The target, a DUF4164 family protein from Pseudomonadota, had the sequence: MADGNDAQRELNEITGALDVLFTLRVEFATWLEEAQSEERKEELDNVFRHVAAMEEEFQRRREAIAKQLAGG

The starting binder, a nanobody (VHH), had the sequence: EVQLVESGGGLVQPGGSLRLSCAASGRTDNVDAMGWYRQAPGKGRELVAGIDSDGSLTGYADSVKGRFTISRDNAKNTLYLQMNSLRPEDTAVYYCAFLFIGRGGGRYLVTTYWGQGTLVTVSS

A model of the two together, with the target as the first chain:
């Protein structure tokens, strides 16, 4: 009985986190394109990699929860 | 080789609504993200709303959350921004953008295509 409500709550929270991560990824992409020095480009590239990796992991979690809710 | 044409801007009273459209043509099949940016006089261009390539993720600037909605239509290649509860501080030239994110030399490389912009003026 509580499992369905918990899964839906987790799905909502993950979706919110993904929207934030996506927004950061887009903003860092813009800053990376605008960067003027090699040092700045390397710094932004490093941050972009971490944001993209977190987004990918959260997308996998969202897919798993969505399948649970559809199958369950 | 991507061409973007914005439309839908105009003069509107505070509290009003506008819907911006962005028609895209050219090679859009590898786009990674699309978005609306705005630039007020004397300020830098800022991200207003973004949507990813398959439409599953959206992001908004804090100043527009709950008031603006980004969307795509099913026919593809058209991006929308529904703007509700407009305020004078929303006055700006609005640009749509298509972002292509690739790699080169072990680093991410970003290419962004911009439209020419559409002016939104919110004034009583």

The site was a helical surface on which target L18, F22, V26, A29 and F48 lay among polar and charged residues such as T30, E33, E38, D45 and R49. The binder's CDR1 and CDR2 gathered around target F22, its framework met V26, E27 and T30, and its CDR3 covered residues from A29 to R49. Numbering is sequential along each chain and follows no antibody scheme. All structures and effects on binding described here were computed by a model, not measured in a laboratory. Each mutant was compared with the best design so far, called the template.

The first mutant was T58L/G106K/T112R. The backbones of binder T58 and G106 had hydrogen-bonded to target D19 and R49, respectively, and binder T112 to target E33. The calculation strongly disfavored the mutant. It yielded no reliable binding geometry, so the loss could not be traced to any contact or mutation.

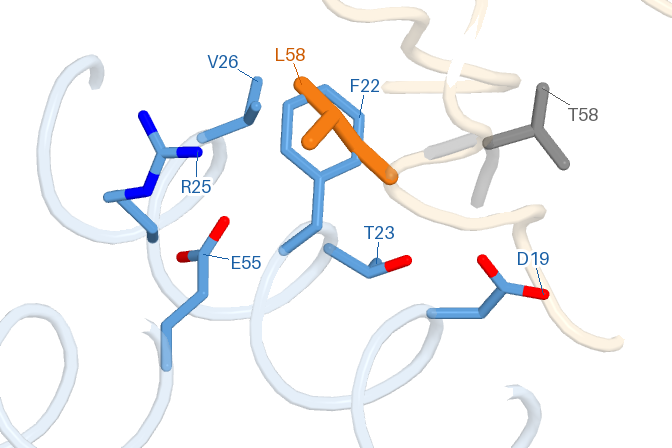
T58L is overlaid on the template's pose near target D19, F22 and T23, with the old side chain gray, the new one orange and target residues blue. In every panel, a dashed line is a polar contact in that particular model; only those that persist from model to model count as bonds in the text.

In S56A/L57Q/L99F, binder L57 had rested against target L18 and F22, whereas S56 had only grazed target R62, and L99 target V26, A29 and T30. The combination was predicted to be harmful. Q57 kept target F22 and hydrogen-bonded to E55 and Q59 but left L18, while F99 settled against target V26. The new polar bonds may not have repaid the lost hydrophobic contact, although L57Q was not tested alone.

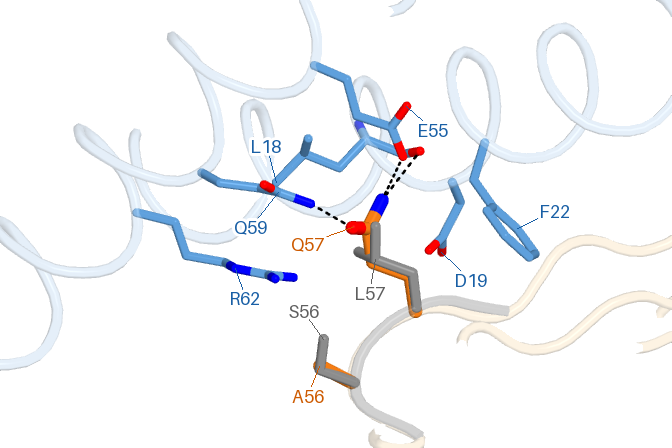
L57Q and S56A are shown with target L18, F22, E55, Q59 and R62.

G50A/L57S/T111R replaced the same leucine beside target L18 and F22, along with binder G50 and T111, which had marginal contact with target F22 and E33, respectively. This mutant was favored by the calculation and became the template. The methyl group of A50 met target F22 and V26, S57 retained only F22, and R111 stayed peripheral. Binder Y37 lost its hydrogen bond to target T30. Filling the space beside the glycine was the likeliest benefit, since only that position gained contacts.

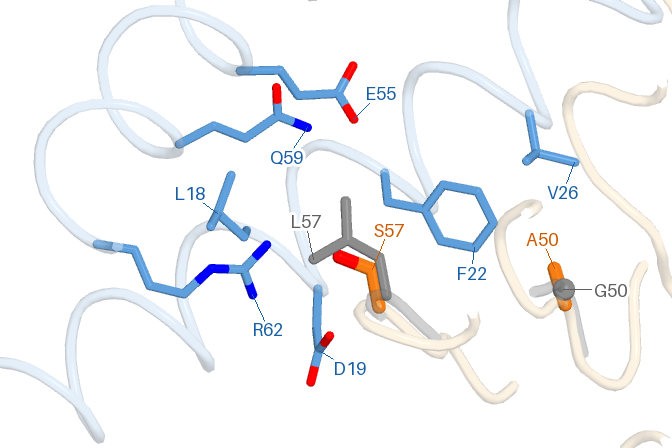
L57S and G50A are shown with target L18, F22 and V26.

Next came S56T/T58V/Y108M. Binder S56 had skirted target D19 and R62, T58 had made a backbone hydrogen bond to D19, and Y108 had lain against target F48 and R49 while its backbone bonded to D45. The calculation disfavored the change. The backbone bonds survived and T56 remained peripheral, but M108 lost target R49 while keeping F48. A flexible methionine probably covered this patch less well than a broad aromatic ring.

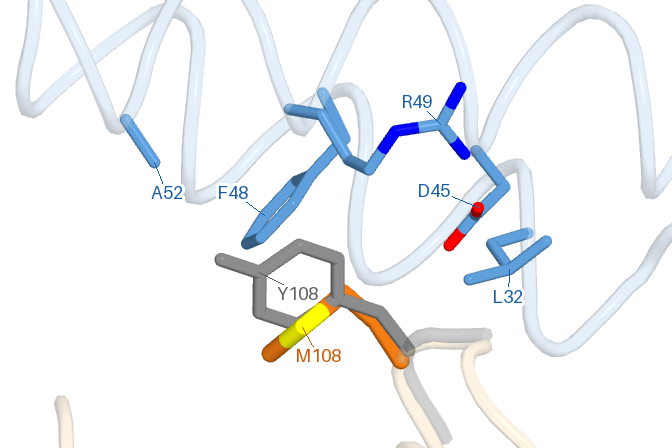
Y108M is shown with target D45, F48 and R49.

S56D altered only the binder serine at the edge of target D19 and R62. It was predicted to be harmless but offered no clear gain and was not kept. D56 remained just as loosely engaged, forming no salt bridge with target R62, which suggested that this side chain mattered little.

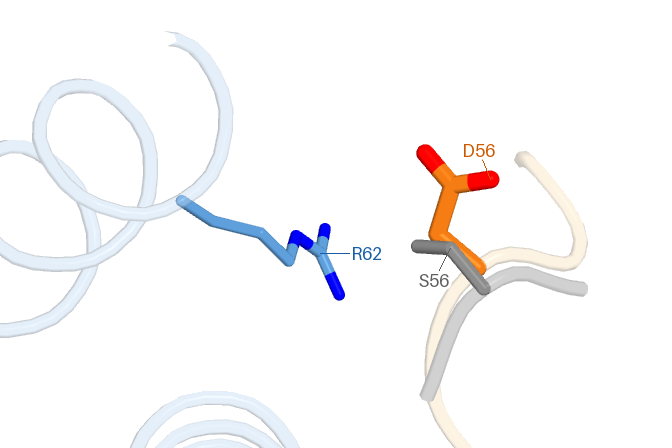
S56D is shown beside target R62.

Before the mutations A33V/Y108K/V110G, binder A33 had contacted target F22, Y108 target D45, F48 and R49, and V110 target A29 and E33. The predicted effect was very harmful. V33 added target V26, but K108 found no stable partner and G110 scarcely reached E33. Elsewhere, binder I101 gained target A29, while binder T58 and R107 lost target D19 and D45, respectively. Stripping hydrophobic surface from CDR3 plausibly outweighed anything gained in CDR1.

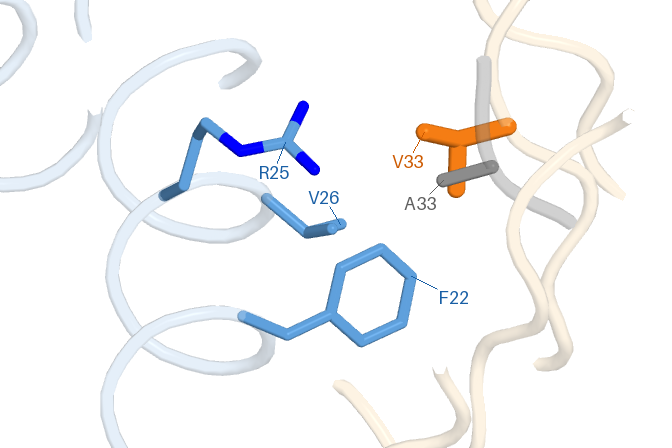
A33V is shown with target F22, R25 and V26.

For D52M/R107D/T112Y, binder D52 had leaned on target F22, R107 had formed a salt bridge with target E38 and lain along K41 and D45, and T112 had hydrogen-bonded to target E33. The mutant was heavily disfavored by the calculation. It could not be placed on the target with confidence. An aspartate facing the acidic E38 and D45 might have been repelled, but no dependable structure supported that inference.

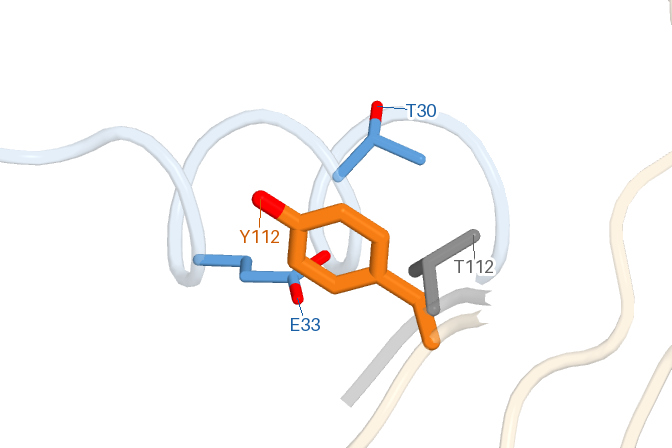
T112Y is overlaid on the template's pose near target T30 and E33.

S57L/R111T/T112I combined two reversions with a new substitution. Binder S57 had touched target F22, R111 had brushed target E33, and T112 had hydrogen-bonded to that glutamate. The set was predicted to be helpful, giving a template that differed from the start by G50A/T112I. L57 regained target L18, and I112 traded the hydrogen bonds for close contact with target T30 and E33. Binder Y37 recovered its bond to target T30, while binder I101 and V110 reached target A29 and L32, respectively. Better nonpolar coverage was a likely cause, though the shares of L57 and I112 could not be separated.

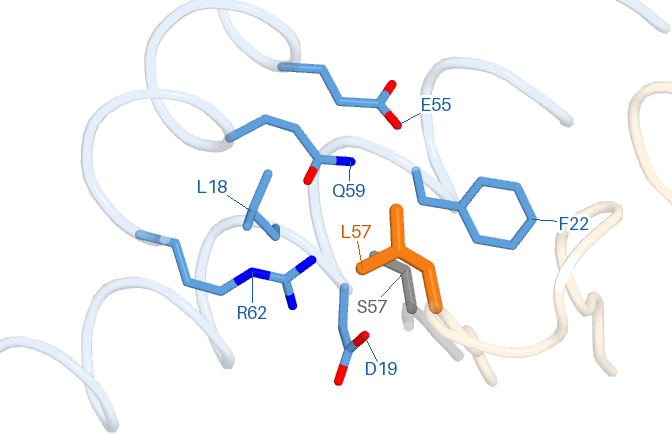
S57L is shown with target L18, F22, E55 and Q59.

L99I changed the branching of a binder side chain on the fringe of target V26, A29 and T30. The calculation neither favored nor disfavored it, and the template stood. I99 lightly touched target V26 and A29, so neither isomer appeared to contribute much to the interface.

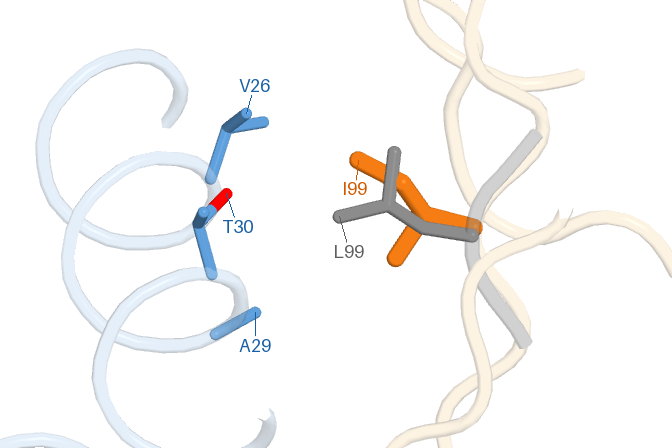
L99I is shown with target V26, A29 and T30.

In A33E/G59Y/Y108W, binder A33 had sat against target F22, G59 had grazed target F22 and T23, and Y108 had engaged target D45, F48 and R49. Together the mutations were predicted to be severely harmful. No credible complex emerged. A charge beside target F22 or crowding by the larger rings could have been responsible, but the cause remained unresolved.

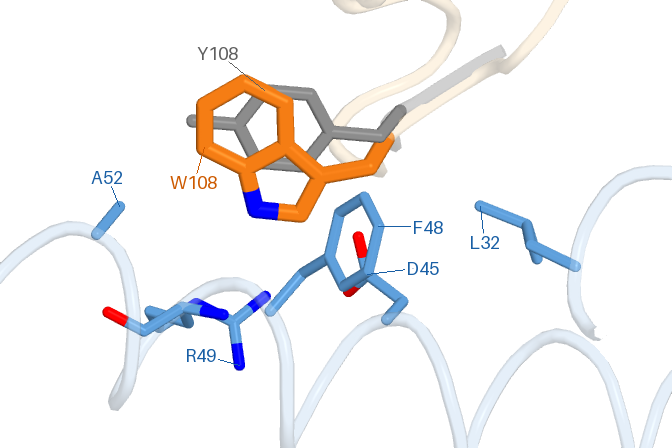
Y108W is shown with target D45, F48 and R49.

A33W/I51S/V110R involved binder A33, which contacted target F22, I51, which hardly reached it, and V110, which nestled among target A29, L32 and E33. The calculation strongly disfavored this mutant. W33 covered target F22 and V26, and R110 left the valine's patch for a salt bridge with target D45 and contact with F48. Binder D32 paired with target R25 and binder W114 met target T30, but binder I101 lost target A29 and F48, and R107 lost its bridge to target E38. The pattern suggested a rearranged interface whose new contacts did not compensate for those lost by CDR3.

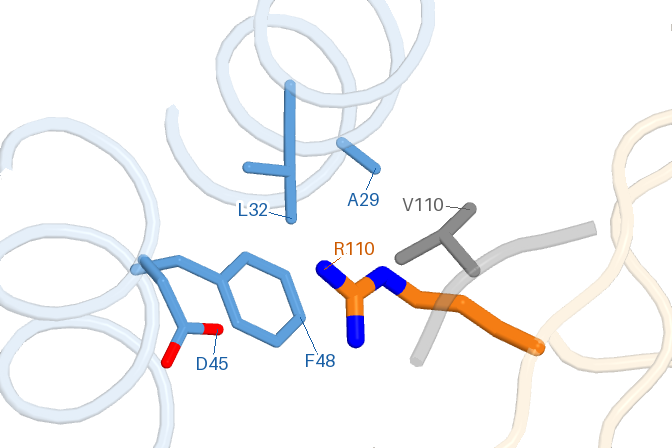
V110R is shown with target A29, L32, D45 and F48, with the template overlaid on the mutant's pose.

With A50G/T111S/I112T, the affected binder residues were A50, against target F22 and V26, T111, at the margin of target E33, and I112, against target T30 and E33. The mutations were predicted to be very harmful. T112 restored the hydrogen bonds to target E33, but G50 made little contact with target F22 and binder V110 lost target L32. This supported the value of A50, I112 or both, although an effect of T111S was not excluded.

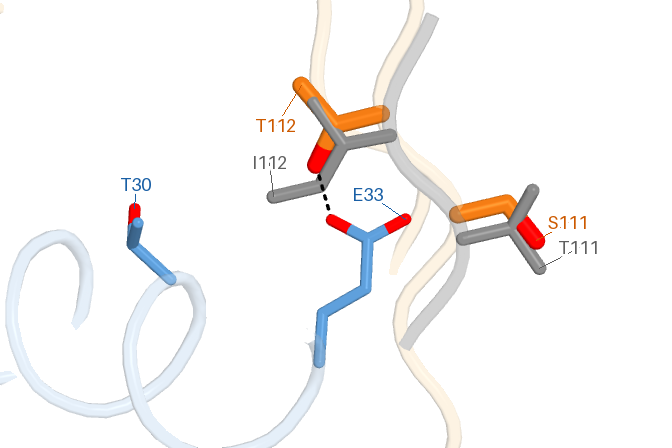
I112T and T111S are shown with target T30 and E33.

In A50M/G59A/R107H, binder A50 had met target F22 and V26, and G59 had skimmed target F22 and T23. Binder R107 had bridged to target E38 while lying against D45 and the like-charged K41. The calculation disfavored the mutant by a wide margin. M50 kept the alanine's partners, A59 made closer contact with target F22 and T23, and H107 hydrogen-bonded to target D45 but gave up E38 and K41. Binder L47 also lost target E27. The missing salt bridge and excess bulk at position 50 were both plausible causes.

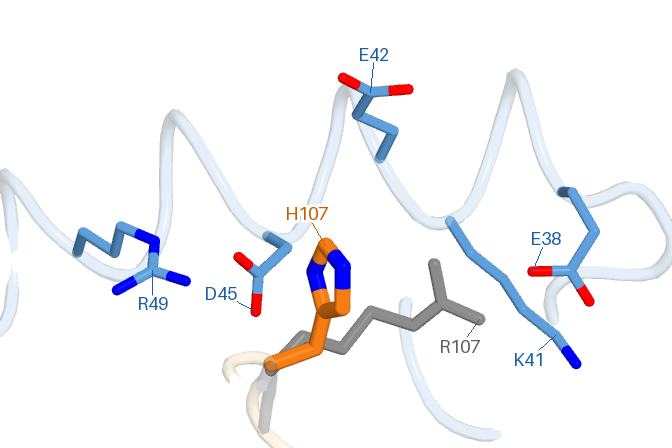
R107H is shown with target E38, K41 and D45.

A33I enlarged the binder alanine that touched target F22. This single mutation was predicted to be helpful and entered the template. I33 spanned target F22 and V26, the backbone of binder S56 bonded to target R62, and binder L57 added target E55 and Q59, although binder I101 lost target A29. Isoleucine probably filled the hydrophobic patch better and helped seat CDR2. Valine and tryptophan had also reached target V26, but accompanying mutations had obscured their own effects.

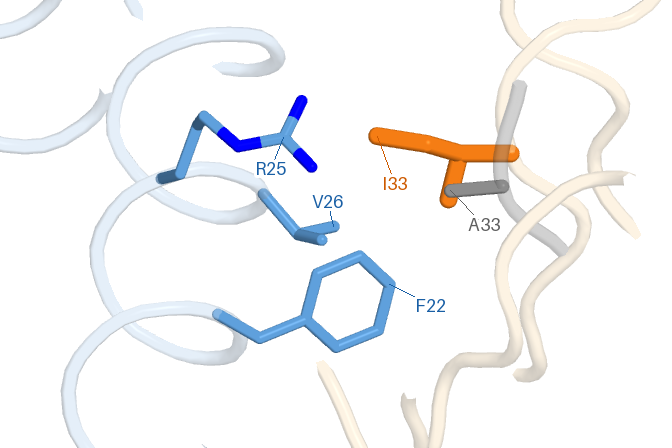
A33I is shown with target F22, R25 and V26.

V110I added a carbon to the binder side chain lying among target A29, L32 and E33. The mutation was predicted to be harmless, with no clear benefit, and was not carried forward. I110 kept the same partners, suggesting that valine already sufficed. A new salt bridge between binder R107 and target E42 brought no evident advantage.

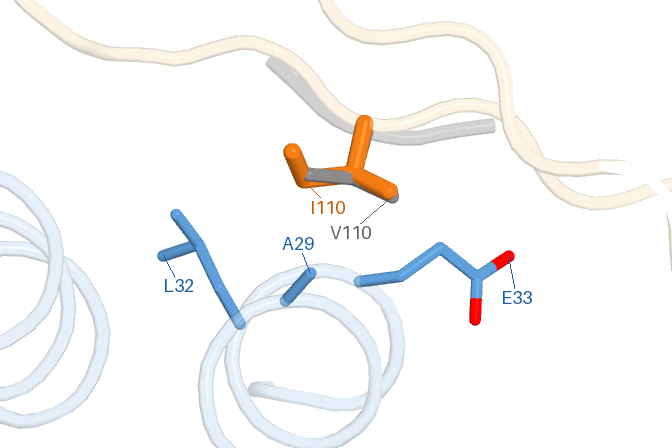
V110I is shown with target A29, L32 and E33.

I33A/A50G/G104E changed binder I33 and A50, both in contact with target F22 and V26, and G104, which had no persistent partner. It was strongly disfavored by the calculation. A33 and G50 both lost target V26, and E104 remained unengaged. Backbone bonds from binder S56 and Y60 to target R62 and T23 disappeared, as did the contact of binder R107 with target K41. Poorer filling around target F22 and V26 was the likeliest explanation, though the added charge may have contributed.

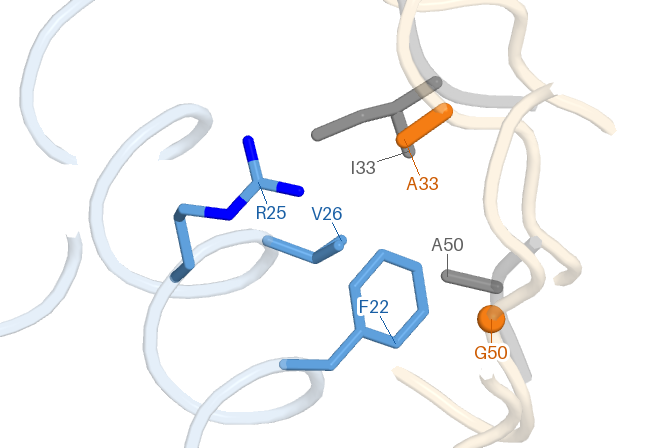
I33A and A50G are shown with target F22, R25 and V26.

The best design overall carried A33I/G50A/T112I. The calculation strongly favored it over the starting nanobody and modelled its interface with confidence.

Its sequence was: EVQLVESGGGLVQPGGSLRLSCAASGRTDNVDIMGWYRQAPGKGRELVAAIDSDGSLTGYADSVKGRFTISRDNAKNTLYLQMNSLRPEDTAVYYCAFLFIGRGGGRYLVTIYWGQGTLVTVSS

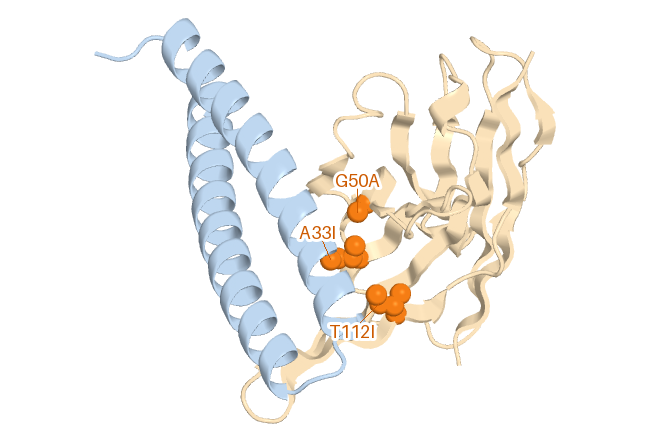
The whole final complex is shown with the target pale blue, the binder pale orange and the side chains from A33I/G50A/T112I as orange spheres.

For this target, the predictions favored closely fitted hydrophobic side chains around F22 and V26: isoleucine at binder position 33, alanine at 50 and leucine at 57, which also reached target L18. In CDR3 they favored isoleucine at 112 against target T30 and E33, valine or isoleucine at 110 against target A29 and L32, tyrosine at 108 over target F48 and R49, and arginine at 107 opposite target E38. Of these choices, only A33I showed a predicted gain in isolation, while binder positions 56 and 99 tolerated the single mutations tried without benefit. Subject to the uncertainty of combined mutations, the changes to avoid were glycine or a long side chain at 50, a charge at 33, replacement of R107 or Y108, and glycine or arginine at 110. Added hydrogen bonds and salt bridges were a poor guide to predicted binding when they came at the expense of nonpolar contact.